# Designing a nanobody against tail completion protein gp17

The starting design is a nanobody of 113 residues, set against two helical stretches of gp17, a tail completion protein from Bacillaceae.

The target sequence, which may be one domain of the protein: MNQLVLSILEPLGVPVAFQTYTGDKTTYITFFEYNQQGALSADDEEIKTVHSLQVDVWSQGNYVQLVKDVKNAMKQAGFIRAFETEFYEDDTDYYHKVIRFNYVSDTE

The starting nanobody: QVQLQESGGGLVQPGGSLRLSCAASGTSNRLNPMGWYRQAPGKERELVASIIGPNFIKYAESVEGRFTISRDNVKNTLYLQMNSLKPEDTAMYYCRDFLTGSWGQGTQVTVSS

Predicted structure:
């Protein structure tokens, strides 16, 4: 999962880090998997896993186009957007966009 | 294994043009996201352009409108057309396959009067 997400988002031209970014850039992306569920109800009997991924876009400046690019890149890779919201982090003066995706894969 | 080989660099005057090529060999998938990076002396390697999908191309702000990334799936070759070159574009240029993490060896571009 992590390597796949890195390969999707690194082409967008900003730092991408798992969970925590420790560099000095003021625009960056972090991500983590926050849930792993059985793919479907017993009615379907499918052997699939739904991965729930959160992608966070952080910026002290304008990130509107970056957020659009993240959505587009994830969609092209087969992720389905489930939820999004945004915050302003007063303590650090960052805009923070939260985007949640679902991805269906074969159960190992 | 994927091997990437850049070519097309050289010395050019400001305002000139160059076309870089990146030949991919091995069993690589021609649909992988690919890009061009550059590294000037004393600076970090930076992403210049990427082609993520048929209709999804990204450029660094410093080169937008001047550079064009493209690829030829028949020849398995990634291109960077560089127009209106400036001294600030002087760098070693590298090709990358984002899925495999592979890098080429680089080709030097020098823009000087």
């Amino acid at each position: 999962m992590n390597q796949l997400v890195l390969s999707i988002l690194e082409p967008l031209g900003v730092p991408v880090a798992f969970q925590t970014y420790t560099g000095d850039k003021t625009t960056y992306i972090t991500f983590f998997e926050y849930n792993q569920q059985g793919a479907l109800s017993a009615d379907d009997e499918e052997i699939k896993t739904v991965h729930s991924l959160q992608v966070d876009v952080w910026s002290q400046g304008n990130y509107v186009q970056l957020v659009k690019d993240v959505k587009n890149a994830m969609k092209q890779a087969g992720f389905i957007r489930a939820f999004e919201t945004e915050f302003y982090e007063d303590d650090t003066d960052y805009y923070h966009k939260v985007i949640r995706f679902n991805y269906v894969s074969d159960t190992e | 294994q994927v091997q990437l080989q850049e070519s097309g660099g050289g010395l050019v005057q400001p305002g000139g043009s160059l076309r870089l090529s990146c030949a991919a060999s091995g069993t690589s998938n021609r649909l992988n996201p690919m890009g061009w990076y550059r590294q000037a002396p004393g600076k970090e390697r930076e992403l210049v352009a990427s082609i993520i999908g048929p209709n999804f191309i990204k450029y660094a702000e410093s080169v937008e409108g001047r550079f064009t990334i493209s690829r030829d799936n028949v020849k398995n070759t990634l291109y960077l057309q560089m127009n209106s070159l400036k001294p600030e574009d002087t760098a070693m240029y590298y090709c990358r396959d984002f899925l495999t993490g592979s890098w080429g060896q680089g080709t030097q571009v020098t823009v000087s009067s």

All structures and binding effects here are computed predictions, not laboratory measurements. Residues are numbered sequentially along each chain, rather than by an antibody scheme.

The binder's framework residue Leu47, its CDR2 residues Ser50 and Ile52, and its CDR3 residue Phe98 gather around the target's Pro11. Nearby, the binder's Arg96 forms a salt bridge with the target's Glu10, while its Phe56 and Lys58 reach the other helical stretch, around the target's Asp69. Each variant is made from the running best, initially this design, and compared with it.

## Where CDR2 meets the target

The binder's Ile52 rests against the target's Pro11. Would changing Ile52 to Val strengthen the grip? No, the predicted grip is far weaker, and the variant finds no convincing position on the target. Valine is one carbon shorter, which may cost needed contact in this starting arrangement, though that hardly explains so large a drop.

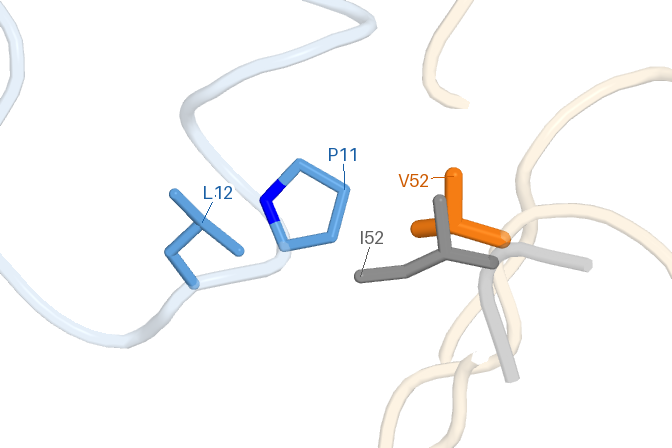
Ile52 to Val near the target's Pro11 and Leu12, with the old side chain in gray, the new one in orange and target residues in blue. Only one of the repeated predictions is pictured each time, with dashes for its possible hydrogen bonds; the description keeps to bonds found in a majority of the models.

The binder's Phe56 lies against the target's Leu12, Asp69, Asn72 and Ala73. Does changing Phe56 to Tyr disrupt the association? Yes, severely in the prediction, which yields no reliable complex. Tyrosine adds only a hydroxyl, so the ring probably sits where there is no room or hydrogen-bond partner for a polar tip.

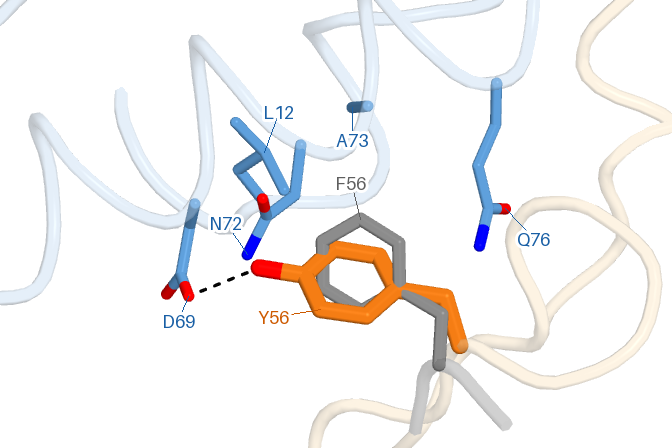
Phe56 to Tyr among the target's Leu12, Asp69, Asn72, Ala73 and Gln76.

The binder's Ser50 touches the target's Pro11 and hydrogen-bonds to its backbone. What is the net effect of changing Ser50 to Trp? A large loss in predicted binding, with no settled placement. Tryptophan removes the hydroxyl and brings a bulky double ring, which likely cannot fit so close to the target's backbone.

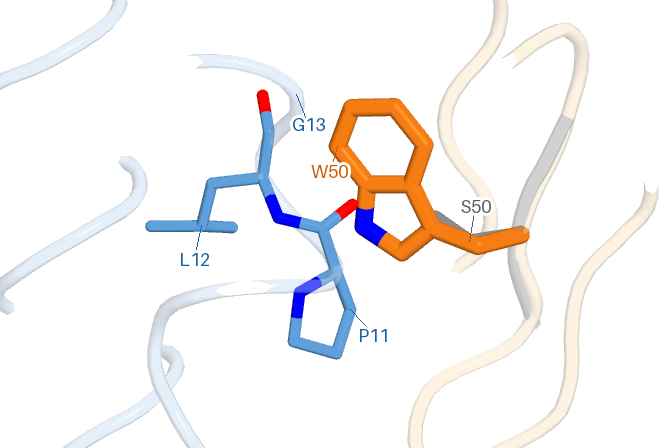
Ser50 to Trp, laid onto the earlier design's pose, near the target's Pro11, Leu12 and Gly13.

The binder's Lys58 lies against the target's Asp69 and forms a salt bridge with it. If a variant changing Lys58 to Ser were built, would it beat the running best? Probably not; it is expected to fall far short, and its position on the target is uncertain. Serine has neither the reach nor the charge of lysine, which suggests that this ion pair helps anchor the binder.

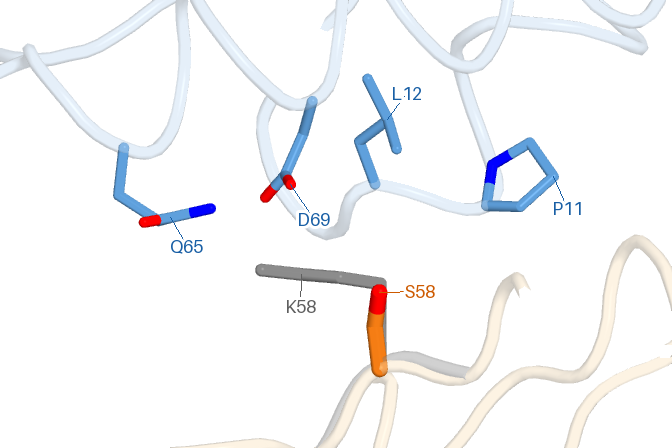
Lys58 to Ser, laid onto the earlier design's pose, near the target's Pro11, Leu12, Gln65 and Asp69.

## Around the target's Glu10 and Pro11

In CDR3, the binder's Phe98 covers the target's Glu10 and Pro11. Does binding get worse or better on changing Phe98 to Asn? Much worse, by prediction, and no dependable binding arrangement emerges. A small polar amide is presumably a poor replacement for a broad nonpolar face against proline and the carbon stem of glutamate.

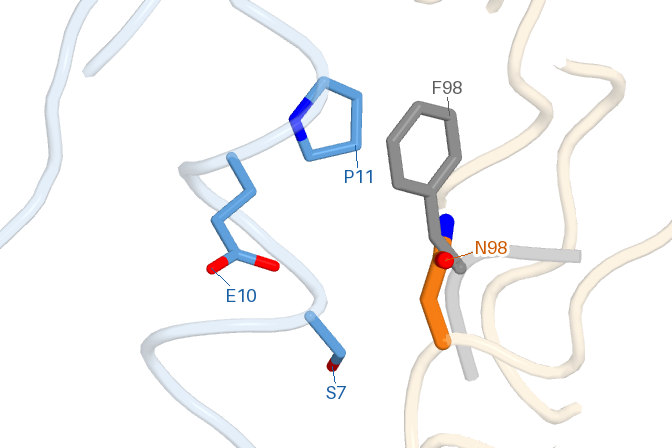
Phe98 to Asn beside the target's Ser7, Glu10 and Pro11.

Changing Phe98 to Leu puts a different nonpolar side chain at that same contact. Does this variant bind less well than the running best? Yes, it is predicted to bind far less well, again without a credible placement. Nonpolar character alone seems insufficient in the starting design, where the size or flatness of the ring may also count.

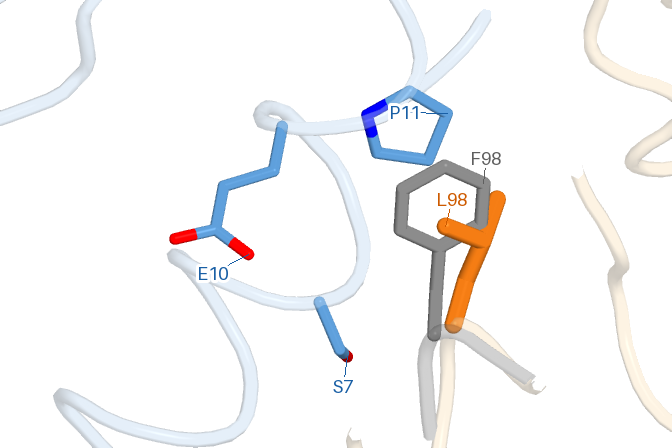
Phe98 to Leu, laid onto the earlier design's pose, beside the target's Ser7, Glu10 and Pro11.

The binder's Ile52 and Phe98 both touch the target's Pro11, with Phe98 also meeting Glu10. Would changing Ile52 to Ala together with Phe98 to Arg tighten the grip? No, the computed grip weakens greatly, and no trustworthy complex forms. Arginine could in principle pair with Glu10, but both substitutions probably strip nonpolar cover from Pro11. Their separate effects cannot be told apart.

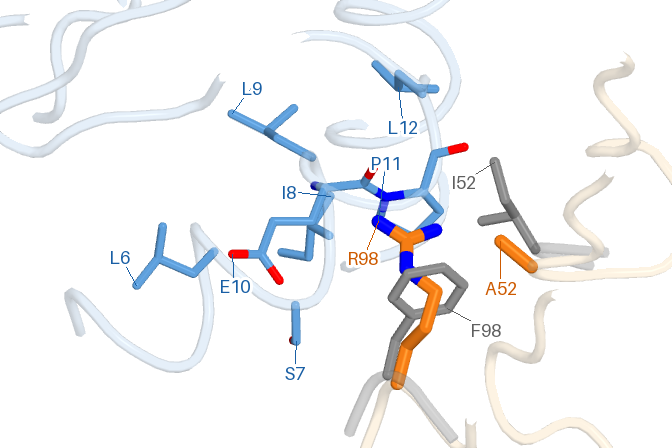
Ile52 to Ala and Phe98 to Arg, laid onto the earlier design's pose, along the target's Leu6 through Leu12.

## Along the CDR2 loop

The binder's Asn55 and Ile57 flank Phe56, and neither keeps a steady contact with the target. Does changing Asn55 to Leu together with Ile57 to Arg disrupt the association? No, association is predicted to improve greatly. This variant becomes the running best, and both substitutions carry forward.

Leu55 now leans against the target's Gln76 and hydrogen-bonds to it through the backbone, while Arg57 makes no lasting contact. Elsewhere, the binder's Pro33 reaches the target's Ser7, and its Ile52 gains contact with the target's Ile8 and Ala73. The loop may be seating itself more fully across both helices. Leu55 has the visible role, but neither substitution is tested alone, so the gain belongs to the pair.

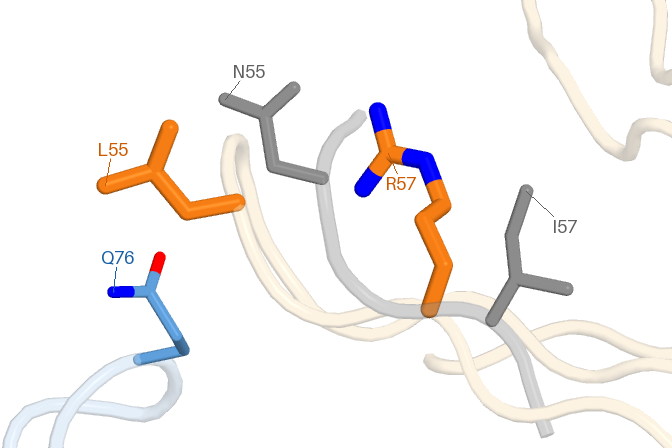
Asn55 to Leu and Ile57 to Arg, with the target's Gln76.

In this new running best, the binder's Ser50 still touches the target's Pro11 and bonds to its backbone. What is the net effect of changing Ser50 to Arg? A large predicted loss, with no well-defined position on the target. Arginine can donate hydrogen bonds, but it is far longer than serine. Taken with the tryptophan result, this suggests a tight space suited to a small side chain.

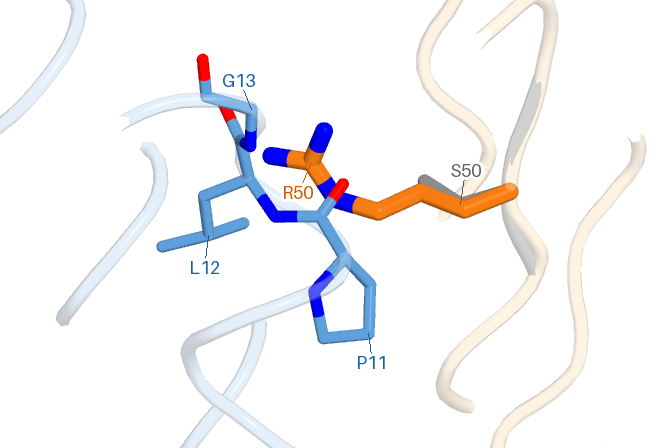
Ser50 to Arg, laid onto the earlier design's pose, near the target's Pro11, Leu12 and Gly13.

The binder's Pro54 sits against the target's Gln76, while its Arg57 has no regular partner on the target. Would a variant changing Pro54 to Gly and Arg57 back to Ile beat the running best? Probably not; its predicted binding falls far short. Gly54 only grazes Gln76, and Ile57 stays out of steady contact. The binder's Leu99 also loses its contact and backbone hydrogen bond with the target's Gln3. Glycine may loosen a loop that proline stiffens, or Arg57 may have an indirect role, and this variant cannot distinguish the two.

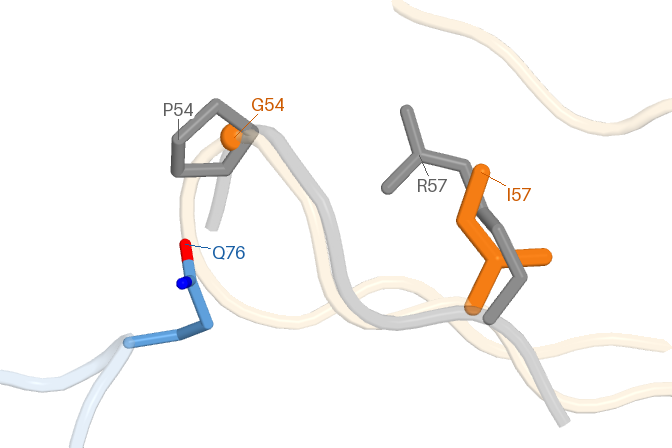
Pro54 to Gly and Arg57 to Ile, with the target's Gln76.

## The side chains flanking the target's Pro11

The binder's Phe98 now spans the target's Ser7, Glu10 and Pro11. Does binding get worse or better on changing Phe98 to Ile? Most likely neither: predicted binding is about level, and Phe98 stays.

Ile98 keeps only the contact with Ser7. The binder's Ser50 loses its hydrogen bond, and its Ile52 leaves Pro11 while gaining the target's Gln76 and Ala77. The binder's Pro33 also meets the target's Ile8. The binder appears to shift and trade one set of contacts for another. Leucine was tried here only before the CDR2 changes, so the contrast may reflect either side-chain shape or the surrounding design.

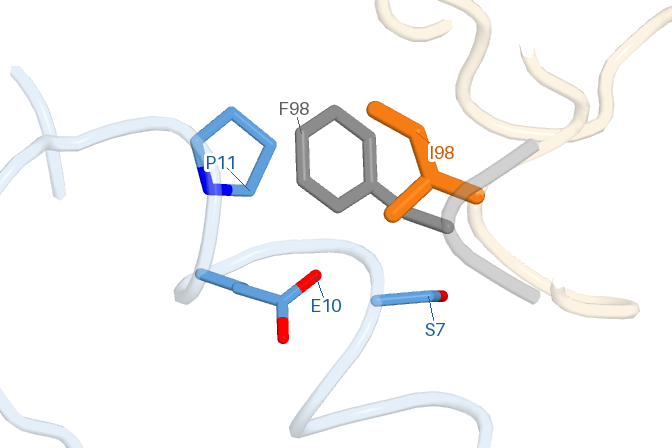
Phe98 to Ile beside the target's Ser7, Glu10 and Pro11.

The binder's Ile52 touches the target's Ile8, Pro11 and Ala73 in the running best. With Leu55 and Arg57 present, does changing Ile52 to Val make it bind less well? No, it is predicted to bind better, and Val52 carries forward into a new running best.

Valine keeps Pro11 and Ala73 and gives up Ile8, so added contact does not explain the gain. Perhaps the reseated loop fits more comfortably with a shorter side chain. The same substitution is strongly unfavorable in the starting design, a reminder that a residue's value can depend on its neighbors.

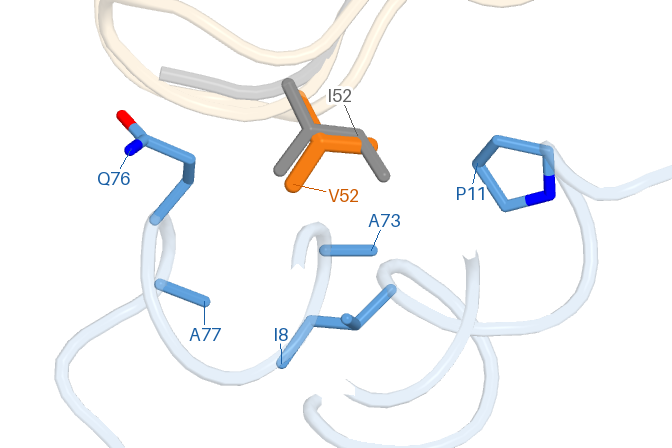
Ile52 to Val among the target's Ile8, Pro11, Ala73, Gln76 and Ala77.

## The CDR1 and CDR3 loops

In CDR1, the binder's Arg30 has no steady contact with the target. Would changing Arg30 to Asp strengthen the grip? No, predicted binding stays roughly where it was, and Arg30 is kept. Asp30 does not engage the target either, so the reversed charge is probably too distant to matter.

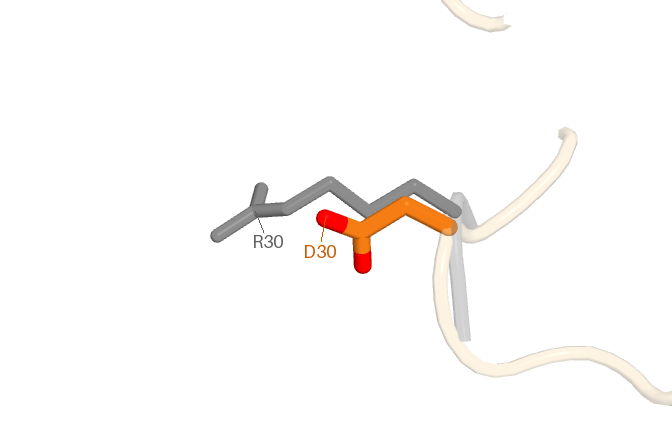
Arg30 to Asp, with no target residue close enough to be drawn.

The binder's Asn32 likewise makes no lasting contact with the target. Does changing Asn32 to Ile disrupt the association? Yes, the predicted association is weaker. Ile32 also stays clear of the target, so contacts offer no explanation. One possibility is that asparagine helps shape the loop that presents the neighboring Pro33.

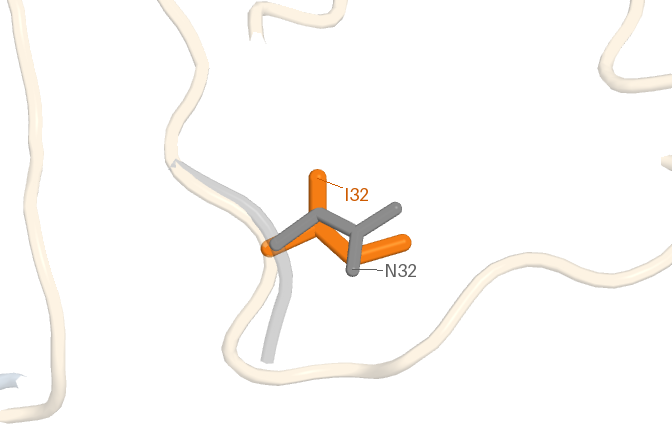
Asn32 to Ile, with no target residue close enough to be drawn.

In CDR3, the binder's Thr100 has no consistent partner on the target. What is the net effect of changing Thr100 to Ala? Essentially none on predicted binding, and Thr100 remains. Ala100 makes no steady contact, although the binder's Pro33 picks up the target's Ile8. The threonine side chain seems to contribute little.

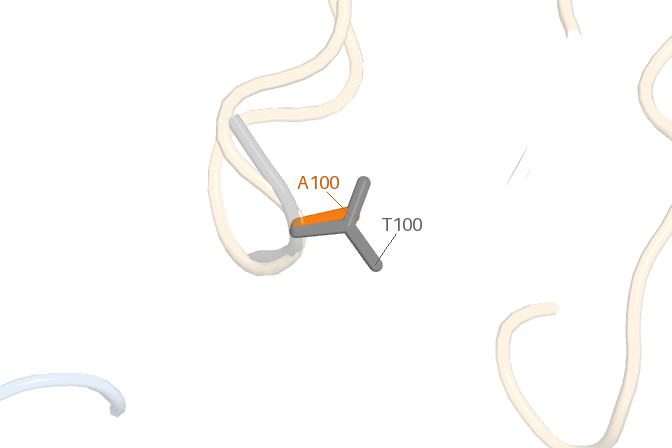
Thr100 to Ala, with no target residue close enough to be drawn.

The binder's Phe98 lies across the target's Ser7, Glu10 and Pro11, and its Leu99 also touches Ser7. Would a variant changing Phe98 to Gln and Leu99 to Thr beat the running best? Probably not; it is predicted to fall far short, with no reliable placement. Both substitutions make a nonpolar patch more polar, which plausibly loosens its hold on the helix, though neither can be blamed alone.

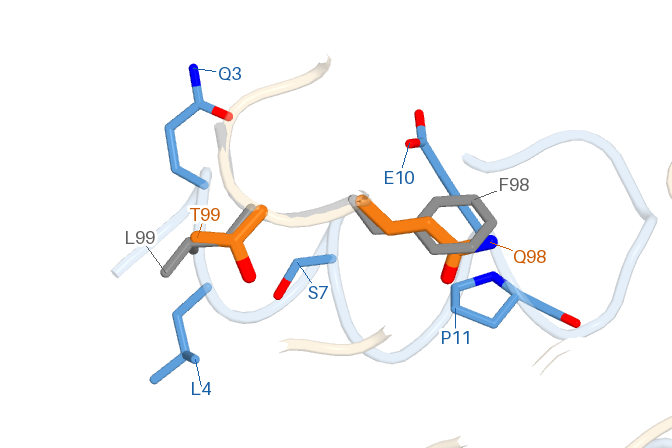
Phe98 to Gln and Leu99 to Thr, laid onto the earlier design's pose, near the target's Gln3, Leu4, Ser7, Glu10 and Pro11.

## The resulting design

The best design overall carries Ile52 to Val, Asn55 to Leu and Ile57 to Arg. It is predicted to bind far better than the start, with moderate confidence in the modelled interface.

Its sequence: QVQLQESGGGLVQPGGSLRLSCAASGTSNRLNPMGWYRQAPGKERELVASIVGPLFRKYAESVEGRFTISRDNVKNTLYLQMNSLKPEDTAMYYCRDFLTGSWGQGTQVTVSS

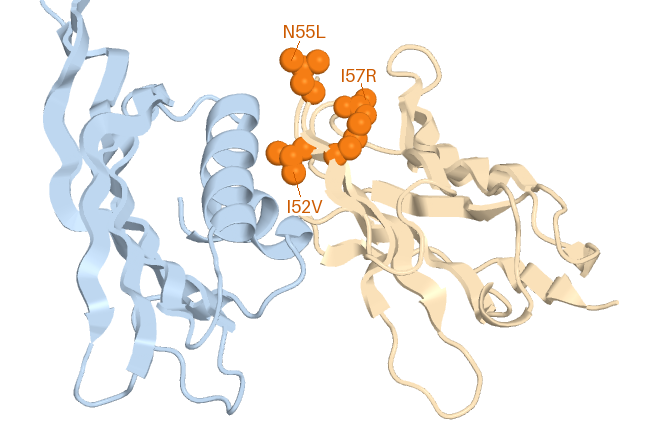
The whole final complex, with the target in pale blue, the binder in pale orange and the side chains that differ from the start as orange spheres.

## What this target wants from a binder

The predictions favor a mostly nonpolar cradle for the target's Pro11, made from the binder's Leu47, Val52 and Phe98, with a small Ser50 bonding to the target's backbone. The binder's Pro33 and Leu99 extend this surface to the target's Ser7. Phenylalanine is the most dependable choice at position 98, although isoleucine draws level in the presence of Leu55 and Arg57. Valine is preferred at position 52 only with that pair in place.

Toward the other helix, the predictions favor a plain aromatic ring at binder position 56 and a long, positive side chain at 58 to pair with the target's Asp69. They also favor Pro54 and Leu55 against the target's Gln76, accompanied by Arg57, although these are only tested in pairs.

The computed results argue against bulk at binder position 50, a hydroxyl on the ring at 56, loss of the lysine at 58, and polar or charged residues at 98. Positions 30 and 100 tolerate the substitutions tried, but isoleucine at 32 is unfavorable, so even a residue that does not touch the target may be worth keeping.